A phenylalanine on a strand of the target, an IS200/IS605 family transposase, offered its ring to two helices of an 82-residue minibinder. All structures here were generated by modelling, and the effects on binding were predicted from them, not measured.

Target: MLLKERTKIYDFNFHLVWVTKYRKNIFINKRLSNSMIEILKNIADGNGVTIQHIEVMPDHVHMMISFPPDMTPSSVVKSFKGTSARMWFKKYPETKSQLWGGHLWSPSYFMSTLGNVSKEIVTEYIENQVTKYNGGRPRH

Starting binder: MTTKEKIVLLGMSLFLRISQVEAEYPEISGDFKEFFKELQKFFSGEANPAEIIKEIEKKMAKILPEFKEDFEKLLELLEEEE

In silico complex, binder last:
């Protein structure tokens, strides 16, 4: 009986987005973006998180993930960001010159529990909204 | 689209667009984190944060007036979900 509730939770996908510190373009080619993808996949495997979809763009990560209900969103995100930053800097120490203070990631994240929004719709919407952004400063 | 889907898309759009401003003006980081932490409660099914978001939105709209309409739309959608 209780296992069926856990099965329903595993069908419940989370959309997760976070950004590089200062929105720096770190993952500027397929080799670098694929390297971060593999790092994140290994972290997910080690923590019992299922990755349904992953994209690594030059300055942000987008994932669709699921995890057991005894894990919290904040703990899952902290695990991904902390471990991936350490592994990244070990493999690519030269990126520290772009990132003052030794932080790969911004501390903030976006996470949604609504997994019924298609990946295509979400991706298209983000691209359209990001390209339409024209403000840089809140002085207006 | 459902109201929940609209909230997800608008919230994600706001996150990416406001984080670009945060990169230039890091003094907004506290309010940025608080706003999305409260919005996360809606996405996790904990609570509808519409009342708390109203107070944070007033502050964010003063600092980020170019996002005022987006904040107002998000609040409208959150209130529809109650």
């Amino acid at each position: 009986m209780l296992l069926k509730e856990r099965t329903k939770i595993y069908d419940f996908n989370f959309h997760l987005v976070w950004v590089t510190k200062y929105r720096k373009n770190i993952f500027i080619n397929k080799r670098l973006s694929n390297s971060m993808i593999e790092i994140l996949k290994n972290i997910a495997d080690g923590n019992g998180v299922t990755i349904q979809h992953i994209e690594v763009m030059p300055d942000h990560v987008h994932m669709m993930i699921s995890f057991p209900p005894d894990m919290t969103p904040s703990s899952v995100v902290k695990s991904f960001k902390g471990t991936s930053a350490r592994m990244w800097f070990k493999k690519y120490p030269e990126t520290k010159s772009q990132l003052w203070g030794g932080h790969l990631w911004s501390p903030s994240y976006f996470m949604s529990t609504l997994g019924n929004v298609s990946k295509e719709i979400v991706t298209e919407y983000i691209e359209n909204q990001v390209t339409k952004y024209n403000g840089g400063r809140p002085r207006h | 689209m459902t109201t929940k889907e609209k909230i997800v898309l608008l919230g994600m759009s706001l996150f990416l667009r406001i984080s670009q401003v945060e990169a230039e003006y890091p003094e907004i980081s506290g309010d940025f984190k608080e706003f999305f932490k409260e919005l996360q409660k809606f996405f996790s099914g904990e609570a509808n944060p519409a009342e708390i978001i109203k107070e944070i939105e007033k502050k964010m709209a003063k600092i980020l007036p170019e996002f005022k309409e987006d904040f107002e739309k998000l609040l409208e959608l959150l209130e529809e979900e109650e």

The starting binder was the first working design. Candidate 1 changed its serine 19 to asparagine, phenylalanine 43 to lysine and phenylalanine 67 to serine. Ser19 had hydrogen-bonded to target Arg23, and Phe43 had rested against target Phe110 and Ser112. The variant was predicted to lose much affinity. The binder shifted and those contacts disappeared, perhaps because lysine replaced a flat, nonpolar ring poorly.

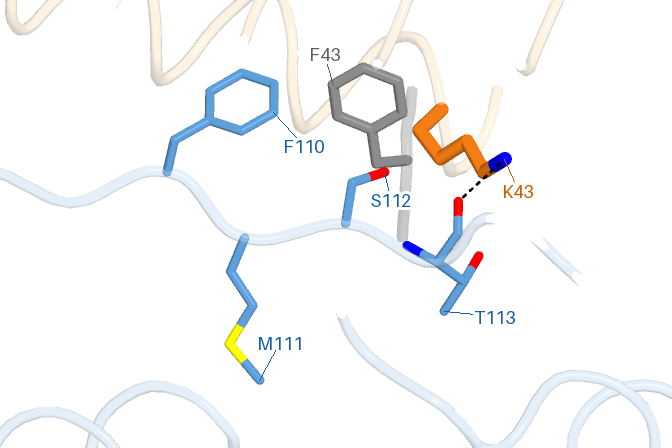
Phenylalanine 43 (gray) to lysine (orange), with target Phe110, Ser112 and Thr113 (blue). The close-ups each come from a single predicted structure, whose polar contacts are dashed; the text goes by what most predictions agree on, which may be fewer bonds.

Candidate 2 changed leucine 9 to glutamate, glutamate 22 to serine and alanine 23 to glutamate. Leu9 had touched target Tyr125, and Ala23 target Tyr22 and Arg23. Predicted binding stayed about the same. New salt bridges to target Lys132 and Lys21 may have offset lost hydrogen bonds to Arg23.

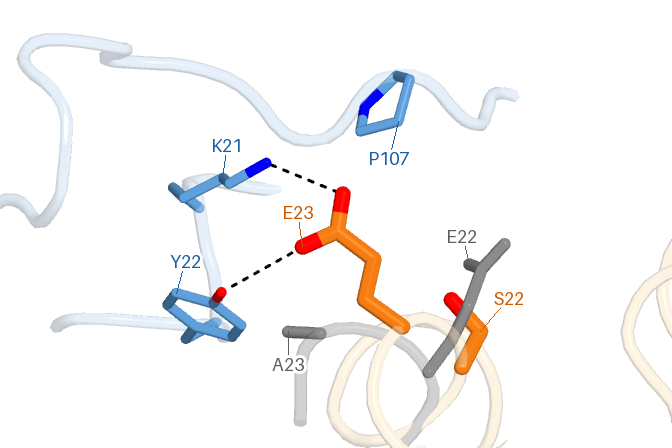
Alanine 23 to glutamate and glutamate 22 to serine, with target Lys21 and Tyr22.

Candidate 3 changed glycine 11 to valine, serine 13 to glycine and alanine 23 to serine, near target Phe110, Tyr125 and Tyr22 respectively. It was expected to fall short of the working design. Binder Val11 reached Phe110 while binder Phe36 lost it, and the new glycine may have loosened the helix.

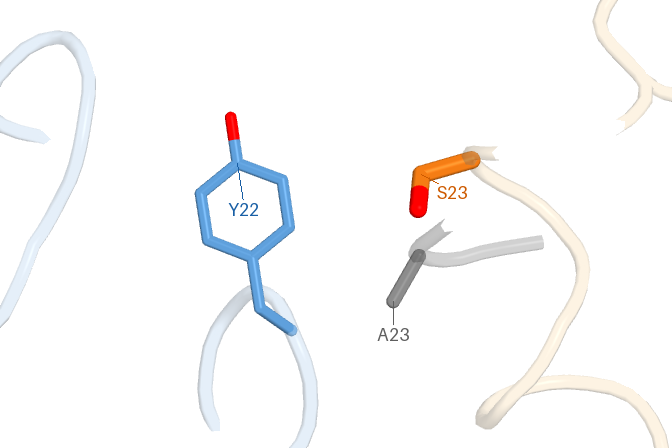
Alanine 23 to serine, with target Tyr22.

Candidate 4 changed glutamate 5 to aspartate and lysine 33 to glutamate. Glu5 had leaned on target Val117, while Lys33 had grazed target Pro107 and Ser108. Computed affinity improved, and this became the working design. Asp5 hydrogen-bonded to the target backbone at Asn116 and Val117, suggesting that the shorter acid suited that loop, though neither swap was tested alone.

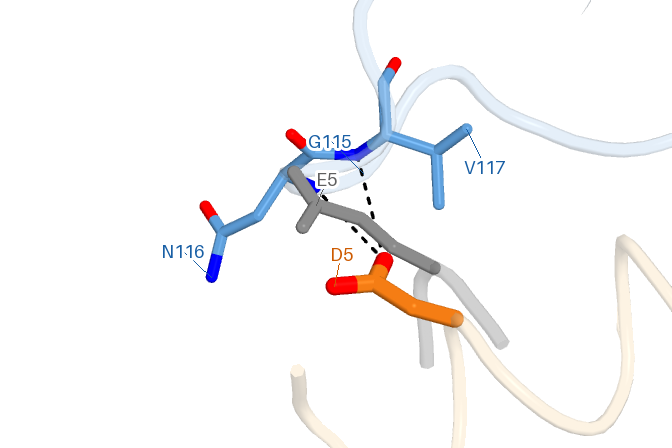
Glutamate 5 to aspartate, with target Asn116 and Val117.

Candidate 5 changed methionine 12 to phenylalanine and serine 19 to glutamate. Met12 had nestled among target Phe110, Val122, Tyr125 and Ile126; Ser19 had bonded to target Arg23. The modelled association weakened greatly. Phe12 lost Val122 and Tyr125, and Glu19 traded the Arg23 hydrogen bond for others. Both replacements may have been too bulky.

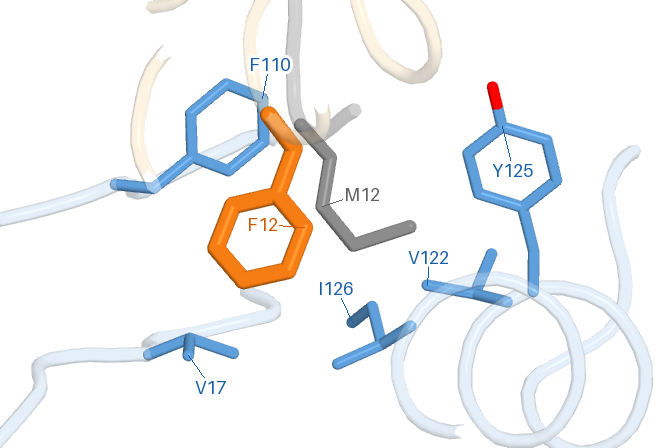
Methionine 12 to phenylalanine, with target Phe110, Val122 and Ile126.

Candidate 6 changed threonine 2 to serine, phenylalanine 15 to serine and glutamine 40 to arginine. Phe15 had spanned two target strands, Val17 to Val19 and Ser108 to Phe110; the others had made only glancing contact. Predicted binding fell sharply. No reliable placement emerged, plausibly because serine left the ring's space empty.

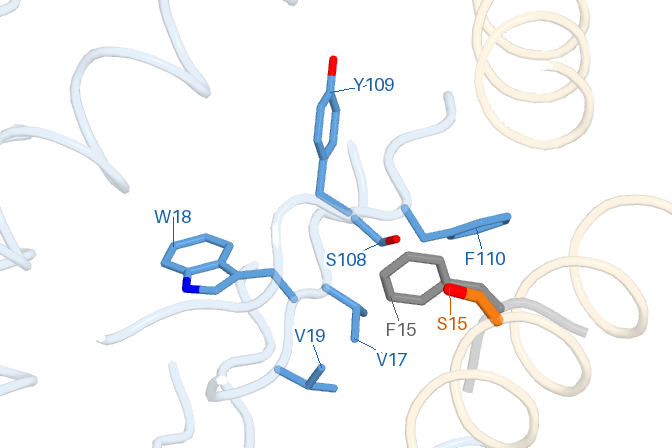
Phenylalanine 15 to serine, with target Val17, Trp18 and Phe110.

Candidate 7 changed phenylalanine 15 to isoleucine, over the same strands, and glutamine 20 to phenylalanine, where Gln20 had hydrogen-bonded to target Arg23. A large affinity loss was predicted. The complex could not be modelled with confidence; branched isoleucine may have fitted badly, and Phe20 lacked a polar group.

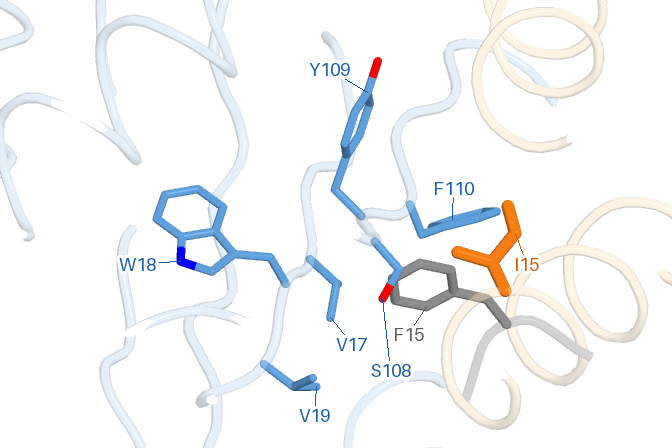
Phenylalanine 15 to isoleucine, with target Val19, Tyr109 and Phe110.

Candidate 8 changed serine 13 to leucine, glutamine 20 to asparagine and phenylalanine 43 to lysine. The first two had hydrogen-bonded to target Tyr125 and Arg23, and the third had met target Phe110. Binding was forecast to be far weaker. The binder's position was uncertain, but the swap shared with candidate 1 cast suspicion on Lys43.

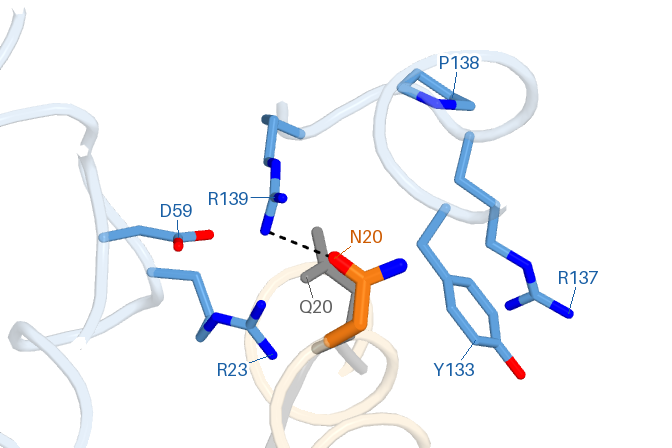
Glutamine 20 to asparagine, with target Arg23 and Tyr133.

Candidate 9 changed phenylalanine 32 to methionine, lysine 37 to glutamate and glutamate 79 to lysine. Only Phe32 had steadily touched the target, at Ser108. The variant was expected to surpass the working design, and replaced it. Met32 kept that contact, Glu37 brushed target Lys78, and binder Glu22 and Glu33 gained hydrogen bonds to target Ser106 and Ser108. A flexible side chain and better-matched charge may together have seated the binder more closely.

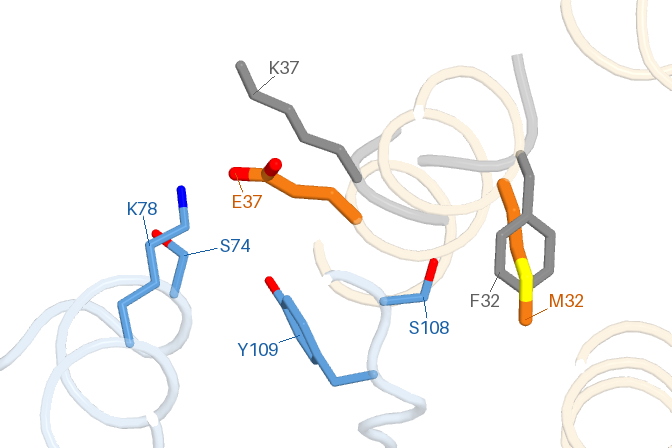
Phenylalanine 32 to methionine and lysine 37 to glutamate, with target Ser108 and Lys78.

Candidate 10 changed leucine 16 to alanine and serine 44 to glycine. Leu16 had bonded through its backbone to target Arg23; Ser44 had no lasting partner. Computed affinity declined. Ala16 kept the bond, but neighbouring packing on target Val19 and Arg23 lapsed, suggesting that the smaller residues supported the interface less well.

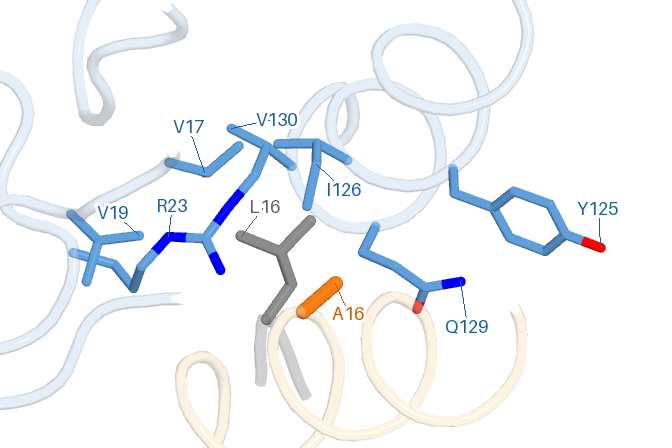
Leucine 16 to alanine, with target Val19, Arg23 and Gln129.

Candidate 11 changed glutamine 20 to glutamate, alanine 23 to proline and leucine 75 to valine. The first two had touched target Arg23. The modelled association hardly changed, and the swaps were not kept. Glu20 formed a salt bridge with Arg23, possibly balancing the cost of proline in a helix.

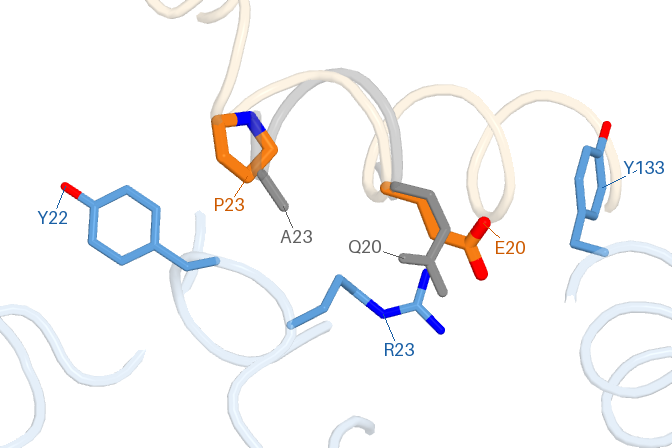
Glutamine 20 to glutamate and alanine 23 to proline, with target Tyr22 and Arg23.

Candidate 12 changed serine 13 to aspartate, arginine 17 to lysine and phenylalanine 43 to tryptophan. Arg17 had lain against target Tyr133, and Phe43 against target Phe110 and Ser112. Predicted binding weakened. Lys17 lost Tyr133 and Trp43 kept only Ser112, so a larger ring apparently fitted no better.

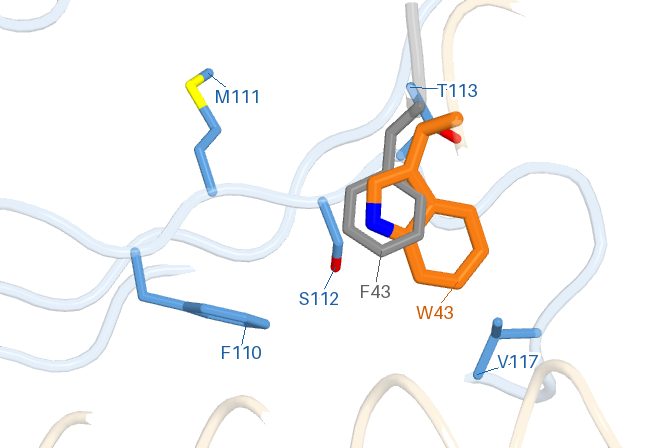
Phenylalanine 43 to tryptophan, with target Phe110 and Ser112.

Candidate 13 changed phenylalanine 15 to leucine, glutamine 20 to phenylalanine and glutamine 40 to leucine. On the target, these had touched, respectively, the two strands, Arg23, and a patch of Pro73, Tyr109 and Met111. The variant was predicted to lose much affinity. Without a trustworthy complex, contacts could not explain why.

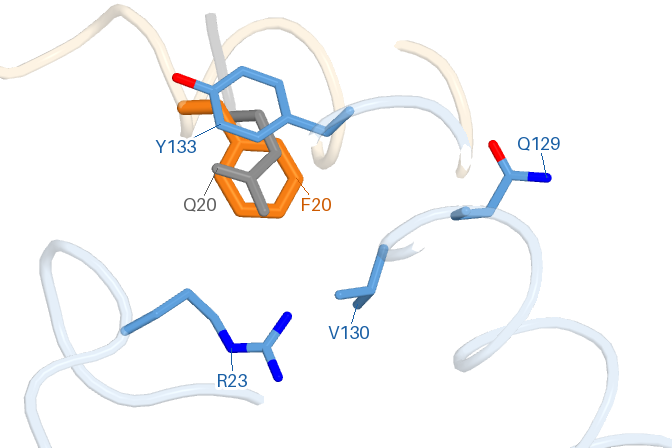
Glutamine 20 to phenylalanine, with target Arg23 and Tyr133.

Candidate 14 changed leucine 9 to aspartate, at target Tyr125, and phenylalanine 15 to tyrosine, over the strands. Much weaker binding was forecast. Tyr15 kept the ring's contacts and hydrogen-bonded to target Ser108, but the binder shifted and Asp9 lost Tyr125. Either the added hydroxyl or the lost leucine could have been responsible.

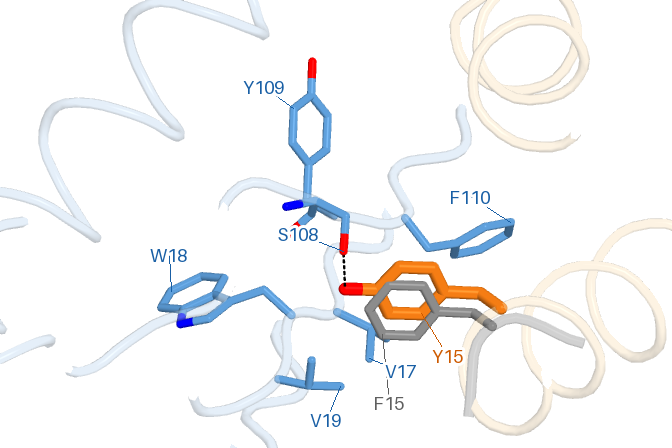
Phenylalanine 15 to tyrosine, with target Trp18, Ser108 and Phe110.

Candidate 15 changed threonine 2 to isoleucine, away from the interface, leucine 9 to methionine, at target Tyr125, and phenylalanine 15 to histidine, over the strands. It was expected to fall far short of the working design. Met9 kept Tyr125 and added target Ile121, whereas His15 bonded to target Ser108 but lost Val17 and Val19. A smaller, polar ring probably suited those valines poorly.

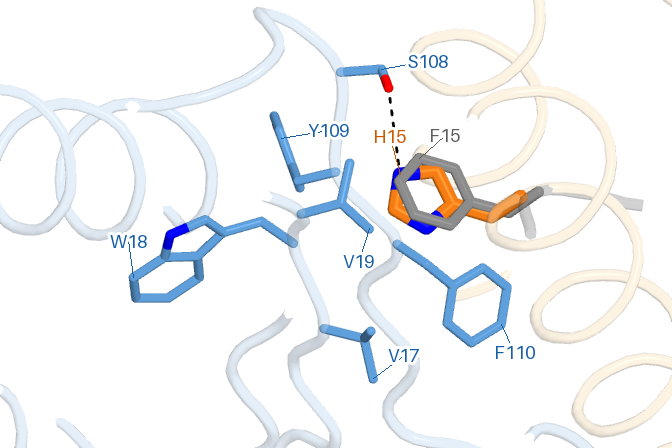
Phenylalanine 15 to histidine, with target Val17, Val19 and Ser108.

Candidate 16 changed arginine 17 to tyrosine and glutamine 20 to lysine, at contacts with target Tyr133 and Arg23. Computed affinity declined steeply. The binder moved and Tyr17 lost Tyr133, while Lys20 remained against Arg23, where like charges may have repelled.

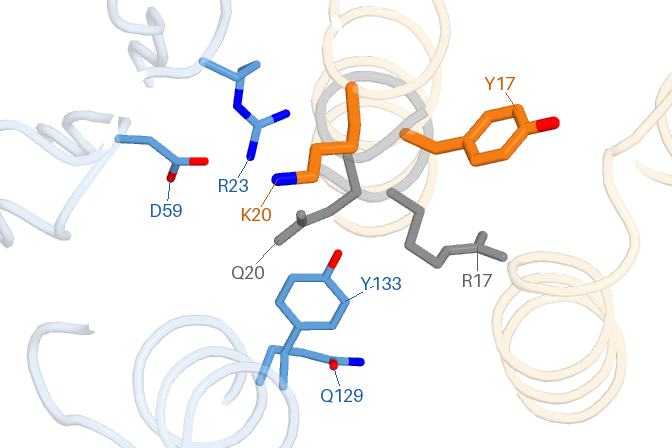
Glutamine 20 to lysine and arginine 17 to tyrosine, with target Arg23 and Tyr133.

Candidate 17 changed glutamine 20 to glutamate, tyrosine 25 to histidine and methionine 32 to glutamate. Gln20 had touched target Arg23, and Met32 target Ser108. The modelled association weakened greatly. Glu20 only skimmed Arg23, Glu32 lost Ser108, and hydrogen bonds to target Ser106 and Ser108 vanished. Since candidate 11 had tolerated Glu20 and position 25 lacked steady contact, Glu32 seemed the likeliest cause.

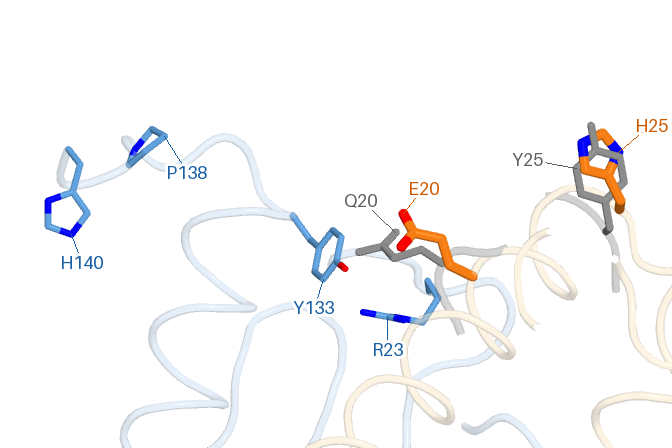
Glutamine 20 to glutamate and tyrosine 25 to histidine, with target Arg23 and Tyr133.

The best design was candidate 9, predicted to bind far better than the start, with a confidently modelled interface. It carried Asp5, Met32, Glu33, Glu37 and Lys79.

Final binder: MTTKDKIVLLGMSLFLRISQVEAEYPEISGDMEEFFEELQKFFSGEANPAEIIKEIEKKMAKILPEFKEDFEKLLELLKEEE

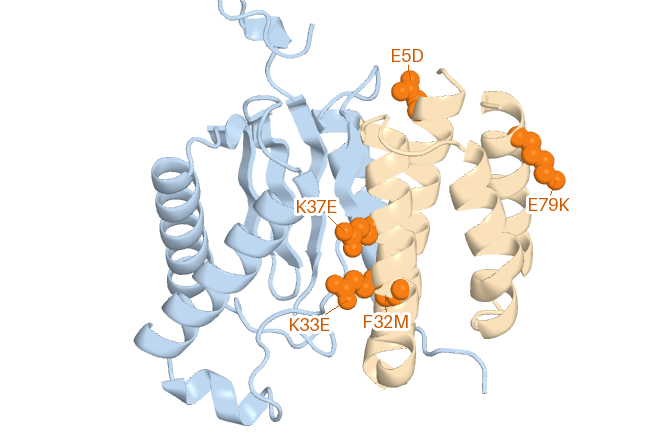
The final complex, with the target pale blue, the binder pale orange and the changed side chains as orange spheres.

The predictions favored a nonpolar core around target Phe110: binder Phe15 across the strands, flexible Met12 reaching the target helix, and Phe43, supported by Val8, Phe36 and Leu39. Around that core they favored a small Ser19 and an uncharged polar or acidic position 20 facing target Arg23, Arg17 against target Tyr133, Asp5 near target Asn116, and Met32 with acidic Glu33 and Glu37 toward target Ser108 and Lys78. They argued against replacing binder Phe15 or Phe43, even with other aromatics, and against positive charge at position 20 or negative charge at 32. Because every candidate combined swaps, each of these preferences remained an inference.